Biochemist: The target is a MoaD/ThiS family protein from Chloroflexota: MRPKVKFILAGLLSKYAQGRREVEIEGGLTVERALEVLGIPSPMVGIVLVNGVQVTKDYFLQGDEVVKLVPLIGGG

The starting antibody Fv, numbered sequentially along each chain, is: VH: QVQLVQSGAEVKKPGASVKVSCKASGYTFTLSLMNWVRQAPGQGLEWIGWILPLSGETKYNEKFKGRVTMTRDTSISTAYMELSRLRSDDTAVYYCATLPLEEEYPFMYWGQGTLVTVSS VL: DIQMTQSPSSLSASVGDRVTITCKASQNVDIFLAWFQQKPGKAPKALIYSASNLQSGVPSRFSGSGSGTDFTLTISSLQPEDFATYYCQQLYSQTITFGQGTKLEIK

Modelled complex:
Amino acid sequence: MRPKVKFILAGLLSKYAQGRREVEIEGGLTVERALEVLGIPSPMVGIVLVNGVQVTKDYFLQGDEVVKLVPLIGGG
Amino acid sequence: QVQLVQSGAEVKKPGASVKVSCKASGYTFTLSLMNWVRQAPGQGLEWIGWILPLSGETKYNEKFKGRVTMTRDTSISTAYMELSRLRSDDTAVYYCATLPLEEEYPFMYWGQGTLVTVSS
Amino acid sequence: DIQMTQSPSSLSASVGDRVTITCKASQNVDIFLAWFQQKPGKAPKALIYSASNLQSGVPSRFSGSGSGTDFTLTISSLQPEDFATYYCQQLYSQTITFGQGTKLEIK
């Protein structure tokens, strides 16, 4: 079992997590895949910060990272 | 307190370029979209584009693509919009407007506007 | 691009009237719609985000509702300072668009 990754959901992104602003899932996946697991439409996420550093959605999450997801604009 | 202060009014001849600045304070400049919107006399609001200051990524309204360039200097929390090959129908008030992406309710906050007059 | 159509384009009303302004999107924008007020010679001022969330300092007589394609801004009892032009804005697409505006005039 890989360590968990903590996601901080900025802006309206918490609507996809039943209003929670922080969620955790098991590591061992890309950010893009994590968005699928979390039920967050990829287009809704404009900025991905891993431990404070901007990355692309291809970034592979090992576990124990803190990932801040910031919406760019709504989902279109 | 969010504050956007724009550079002063400009008068330009057709064919010239104009560069409007927008100095920001009171929020996280890098994680807020800086939008540029114009309003011709007696007309509605027209979105020109935005820049994300963190990365420098831009999105332009297709109408202005090829004539607009948006930049920023994060060290002084300032965004810029340059419009080239000006025409008389580019006469408008140009607004910067920030969209703080981190906030639960990212209300758009507007600068005071910059009148750009294009006349021969 | 997502087209935003406001109705009416202008209206006249008296102080104390209940006023409704509608905004229709050409495609689904979920709740990602904002409303702005603009007085002559002034920058637009945000009123509502996410269809119904009122900005701090905006009087409670202003309210918003709707989702998907049909949205309404309501002023429950019109005041003299409410005479202005009102705009909706969709924030669903990365290519932001505004409604054409609704000019609210005193009768």

Structural biologist: Every structure and outcome here is computed, and none comes from a binding measurement.

Biochemist: What does light S93E, in CDR-L3, do?

Structural biologist: Predicted affinity falls sharply. Light Ser93 only grazes target Ile73 and Gly76, and with glutamate the model cannot place the antibody reliably. A negative charge may be unwelcome beside the target's C-terminus, but that is an inference.

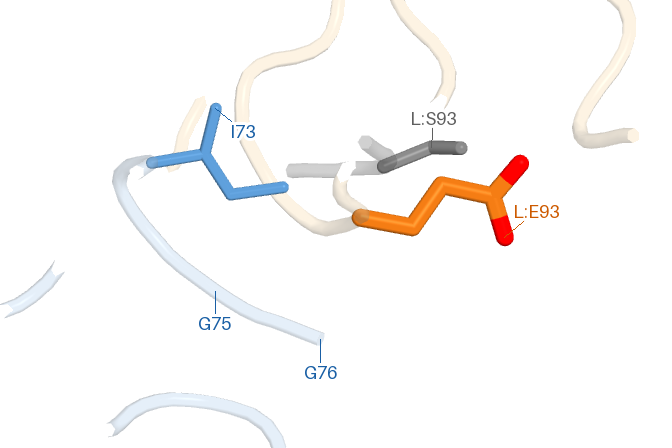
Light S93E near target Ile73, Gly75 and Gly76, with the old side chain gray, the new one orange and target residues blue. Only one of the repeated predictions is pictured each time, with dashes for its possible hydrogen bonds; the description keeps to bonds found in a majority of the models.

Biochemist: And light L91M with Y92R, in the same loop?

Structural biologist: That variant comes out behind in the prediction. In the starting design, light Leu91 and Tyr92 form backbone hydrogen bonds with target Gly74 and Gly76, respectively, and the tyrosine lies against target Gly75 and Gly76. The variant has no dependable pose. The original side chains may help align the two backbones, though the edits cannot be judged separately.

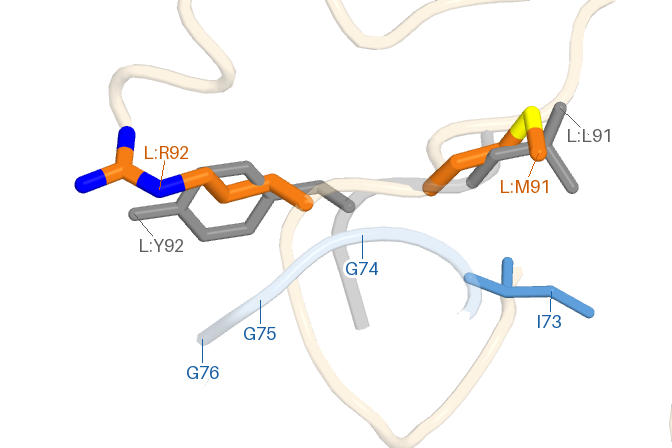
Light L91M and Y92R beside target Ile73, Gly74, Gly75 and Gly76.

Biochemist: What about heavy L101G, in CDR-H3?

Structural biologist: It is favored by the calculation and becomes the template, the design on which further edits are made. The leucine rests on target Pro71 and Leu72, whereas glycine lightly brushes target Ala10, Gly11, Val70, Pro71 and Ile73. Heavy Leu31, Leu52 and Leu99 gain hydrophobic contacts, while heavy Trp50 and light Phe32 lose some packing. Removing bulk probably lets the surrounding loops settle differently.

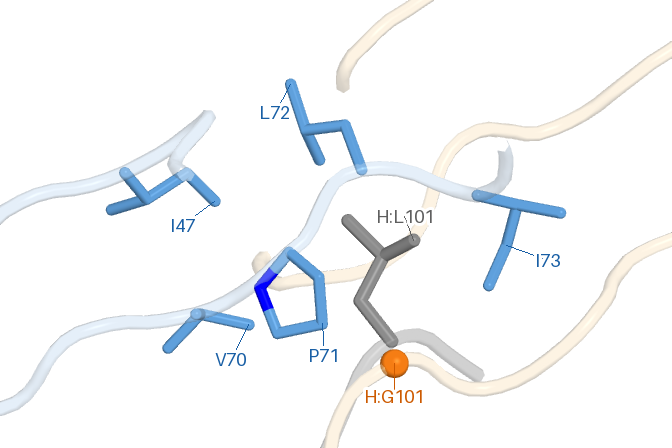
Heavy L101G with target Ile47, Val70, Pro71, Leu72 and Ile73.

Biochemist: How does heavy L54V fare with light F32W?

Structural biologist: The pair is much less likely to bind, by the model. In the template, heavy Leu54 of CDR-H2 meets target Ile47 and Gln54, and light Phe32 of CDR-L1 meets target Leu12 and Met44. Valine may be too short or tryptophan too large, but no trustworthy pose emerges to show either.

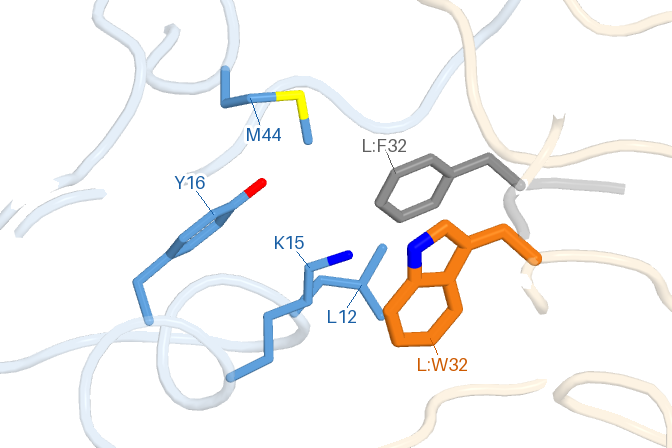
Light F32W among target Leu12, Lys15, Tyr16 and Met44.

Biochemist: Suppose the edits are heavy S55N and G101A.

Structural biologist: Predicted affinity rises, and both enter the template. Heavy position 55, in CDR-H2, skims target Gln54 before and after. Alanine keeps most of glycine's faint contacts, and light Tyr92 loses a backbone hydrogen bond to target Gly75, so the contacts don't explain the gain. Alanine might stiffen the loop while adding little bulk.

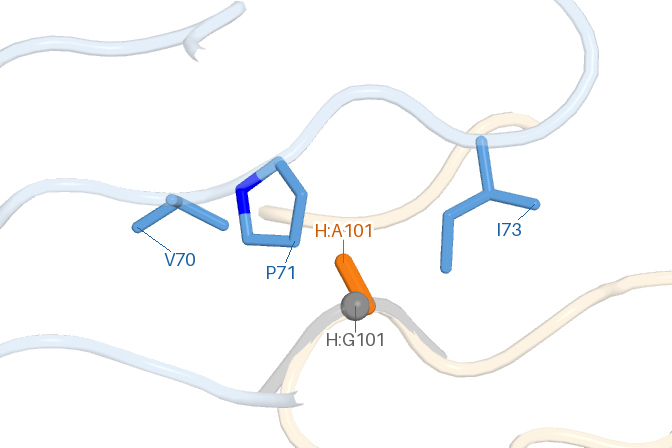
Heavy G101A near target Val70, Pro71 and Ile73.

Biochemist: What happens with light I31D and F32Y, both in CDR-L1?

Structural biologist: They are disfavored by the calculation. Light Ile31 has no lasting contact, and aspartate just reaches target Lys15. Light Phe32 only brushes target Met44 in this template, while tyrosine packs against it and hydrogen-bonds to target Lys15 and Tyr16. These added contacts don't account for the decline; perhaps the new bonds fail to repay the cost of displacing water.

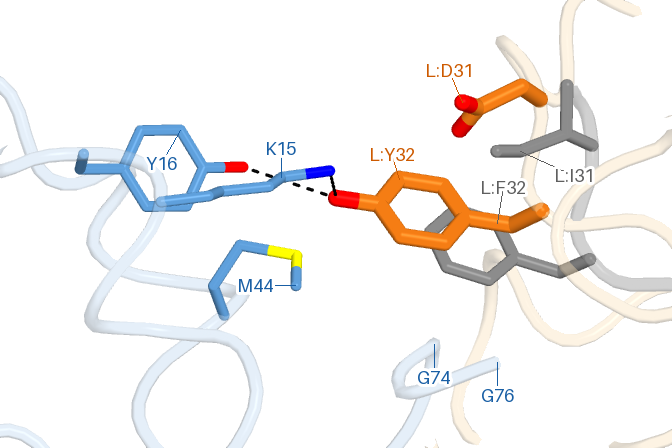
Light I31D and F32Y with target Lys15, Tyr16 and Met44.

Biochemist: And heavy L33Q together with light I31D and I96L?

Structural biologist: This variant comes out ahead in the prediction and is the new template. In CDR-H1, heavy Leu33 leans on target Leu72. Glutamine keeps that contact, adds target Ile73 and hydrogen-bonds to its backbone, which a leucine side chain cannot do. Light Asp31 now forms a salt bridge with target Lys15. In CDR-L3, light Leu96 sits more loosely on target Gly74 than isoleucine does. The polar pairings plausibly help, but no edit earns the credit alone.

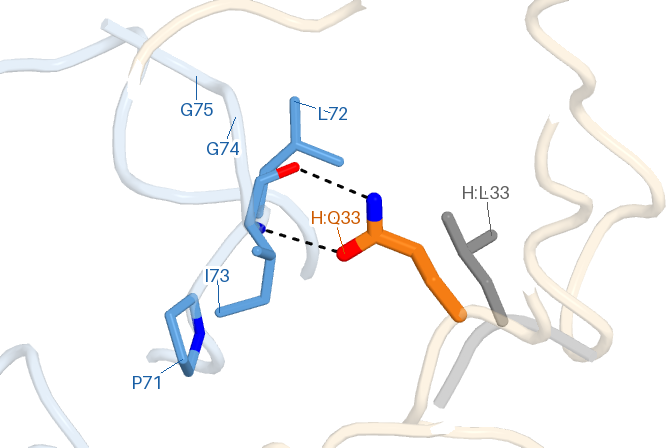
Heavy L33Q alongside the target stretch from Pro71 to Gly75.

Biochemist: What comes of heavy L54F with A101S?

Structural biologist: It is far inferior by the score. Phenylalanine keeps the leucine's contacts and adds target Leu49, but heavy Leu31 loses target Ile47. In the template, heavy Ala101 packs against target Pro71 and shares a backbone hydrogen bond with target Gly11; serine retains only glancing contacts. The ring may crowd its neighbors, or the hydroxyl may suit this nonpolar spot poorly.

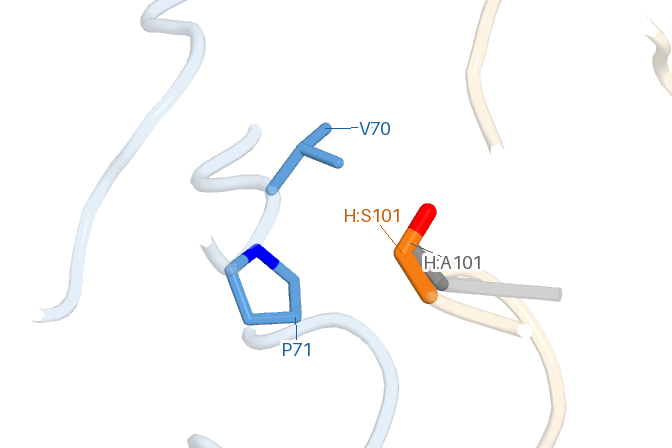
Heavy A101S beside target Val70 and Pro71.

Biochemist: How about heavy L99I and light T95P?

Structural biologist: The variant is more likely to bind, by the model, so both edits carry forward. In CDR-H3, isoleucine touches target Ile73 less than leucine does. Light position 95, in CDR-L3, makes no steady contact either way, though light Tyr92 gains packing with target Met44. Proline might steady that loop, but direct contacts explain little here.

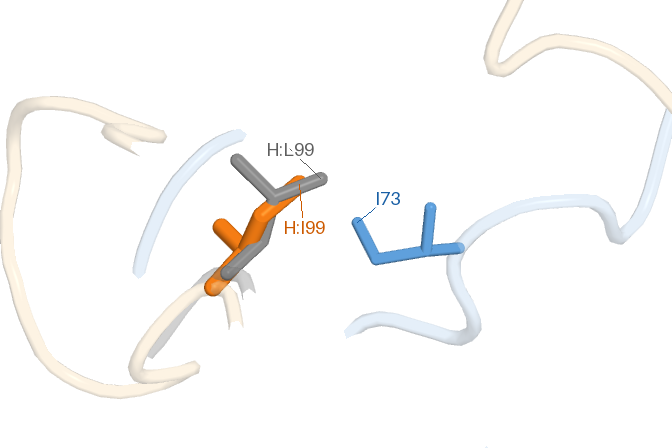
Heavy L99I next to target Ile73.

Biochemist: What do heavy L31Y and Q33V do in CDR-H1?

Structural biologist: Predicted affinity falls steeply. Tyrosine extends the leucine's contact with target Val70 to target Ile47 and Leu49. Valine, however, loses glutamine's hydrogen bond and packing with target Ile73, and merely grazes target Leu72. The bond between heavy Ala101 and target Gly11 also disappears. Extra hydrophobic contact apparently cannot replace these bonds to the backbone.

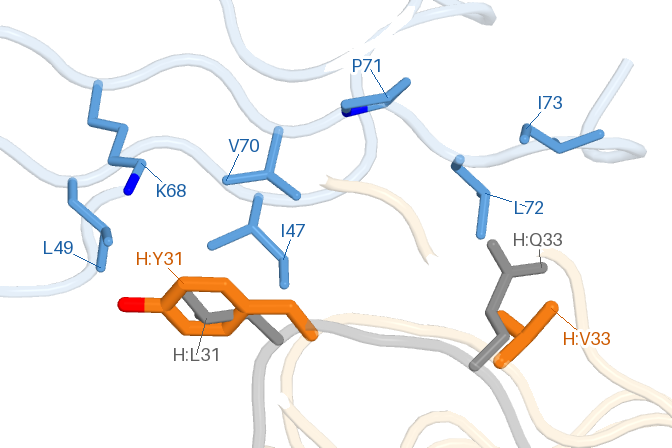
Heavy L31Y and Q33V with target Ile47, Leu49, Val70, Leu72 and Ile73.

Biochemist: And heavy Q33L with P53A?

Structural biologist: The calculation strongly disfavors it. Leucine lies against target Leu72 and Ile73 but gives up the hydrogen bond, and heavy Ala101 again loses its bond to target Gly11. Heavy position 53 has no regular target contact with either residue, though removing proline could loosen CDR-H2. Both replacements of heavy Gln33 point to a role for its amide, but neither is isolated.

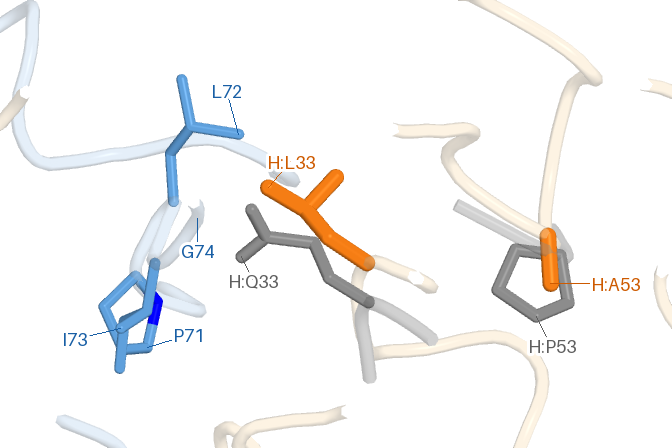
Heavy Q33L and P53A, shown with target Pro71, Leu72, Ile73 and Gly74.

Biochemist: Where does heavy T30W with light S50Y land?

Structural biologist: Behind the template in the prediction. Heavy Thr30, in CDR-H1, skims target Ile47, while tryptophan rests on target Leu49. Light Ser50, in CDR-L2, has no stable contact, while tyrosine reaches target Leu12 and Lys15. Meanwhile, light Phe32 loses target Leu12 and heavy Ala101 loses its packing with target Pro71. The new rings seem to gain contacts at the expense of existing ones.

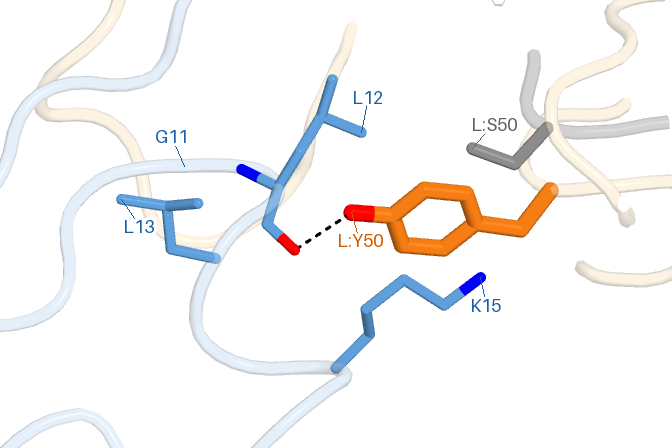
Light S50Y near target Gly11, Leu12, Leu13 and Lys15.

Biochemist: What about heavy W50M and N55Y, plus light F32V?

Structural biologist: That combination comes out far behind in the prediction. In CDR-H2, tyrosine engages target Gln54 more fully than asparagine, but methionine scarcely reaches target Leu72, where tryptophan packs. Light Val32 gives up target Leu12 and Met44. Nearby aliphatic residues gain contacts, but they probably cannot make up for the missing aromatic surfaces.

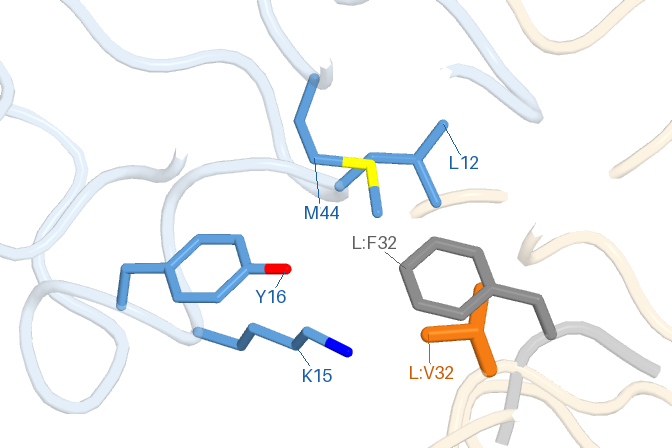
Light F32V with target Leu12, Lys15, Tyr16 and Met44.

Biochemist: How do heavy I99T and E102A fare with light D31G?

Structural biologist: Binding is far less likely, by the model, and the pose is uncertain. The edits remove the salt bridges from heavy Glu102 of CDR-H3 to target Lys68 and from light Asp31 to target Lys15. They also put a polar threonine where isoleucine brushes target Ile73. Lost charge pairing is a reasonable explanation, though the effects are entangled.

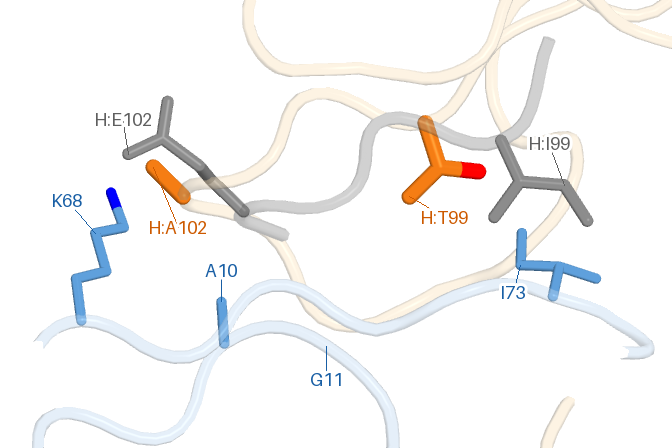
Heavy I99T and E102A with target Ala10, Gly11, Lys68 and Ile73.

Biochemist: And heavy A101L alone?

Structural biologist: It is inferior by the score. Leucine contacts target Val70 as well as Pro71, but alanine's backbone bond to target Gly11 is lost, as is the packing of heavy Glu102 against target Lys68. Together with heavy L101G, this suggests that bulk here keeps the loop's backbone from approaching closely.

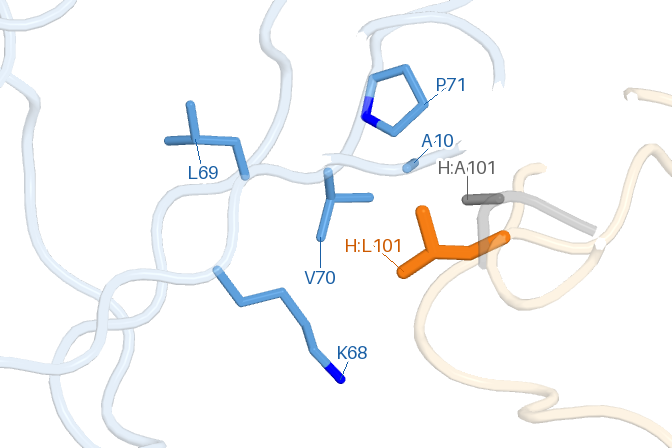
Heavy A101L among target Ala10, Lys68, Leu69, Val70 and Pro71.

Biochemist: Which design is best overall?

Structural biologist: The template carrying heavy L33Q, S55N, L99I and L101A with light I31D, T95P and I96L. It comes out far ahead of the start in the prediction, with a confidently modelled interface.

Its sequence is: VH: QVQLVQSGAEVKKPGASVKVSCKASGYTFTLSQMNWVRQAPGQGLEWIGWILPLNGETKYNEKFKGRVTMTRDTSISTAYMELSRLRSDDTAVYYCATIPAEEEYPFMYWGQGTLVTVSS VL: DIQMTQSPSSLSASVGDRVTITCKASQNVDDFLAWFQQKPGKAPKALIYSASNLQSGVPSRFSGSGSGTDFTLTISSLQPEDFATYYCQQLYSQPLTFGQGTKLEIK

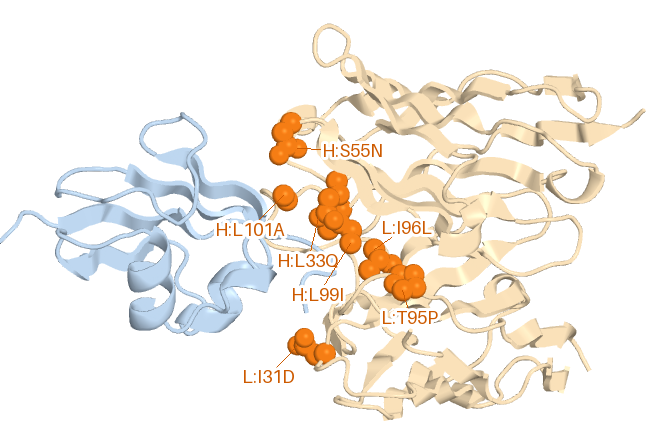
The final complex, with the target pale blue, the binder pale orange and side chains that differ from the start as orange spheres.

Biochemist: So what does this target want from a binder?

Structural biologist: The predictions favor hydrogen bonds to the backbone of its C-terminal tail, from a glutamine at heavy 33 and from the backbones of light Leu91 and Tyr92. They favor a small residue at heavy 101, where alanine fits against target Pro71 and Gly11, and acidic residues at heavy 102 and light 31, facing target Lys68 and Lys15. Hydrophobic support comes from heavy Trp50 on target Leu72, light Phe32 on target Leu12 and Met44, and heavy Leu31, Leu52 and Leu54 around target Val70 and Ile47.

Single edits argue against glutamate at light 93 and leucine at heavy 101. Combined edits argue, less specifically, against replacing heavy Gln33 or light Phe32, removing the salt bridges, or adding large rings around the site. Extra contact alone does not reliably raise predicted affinity.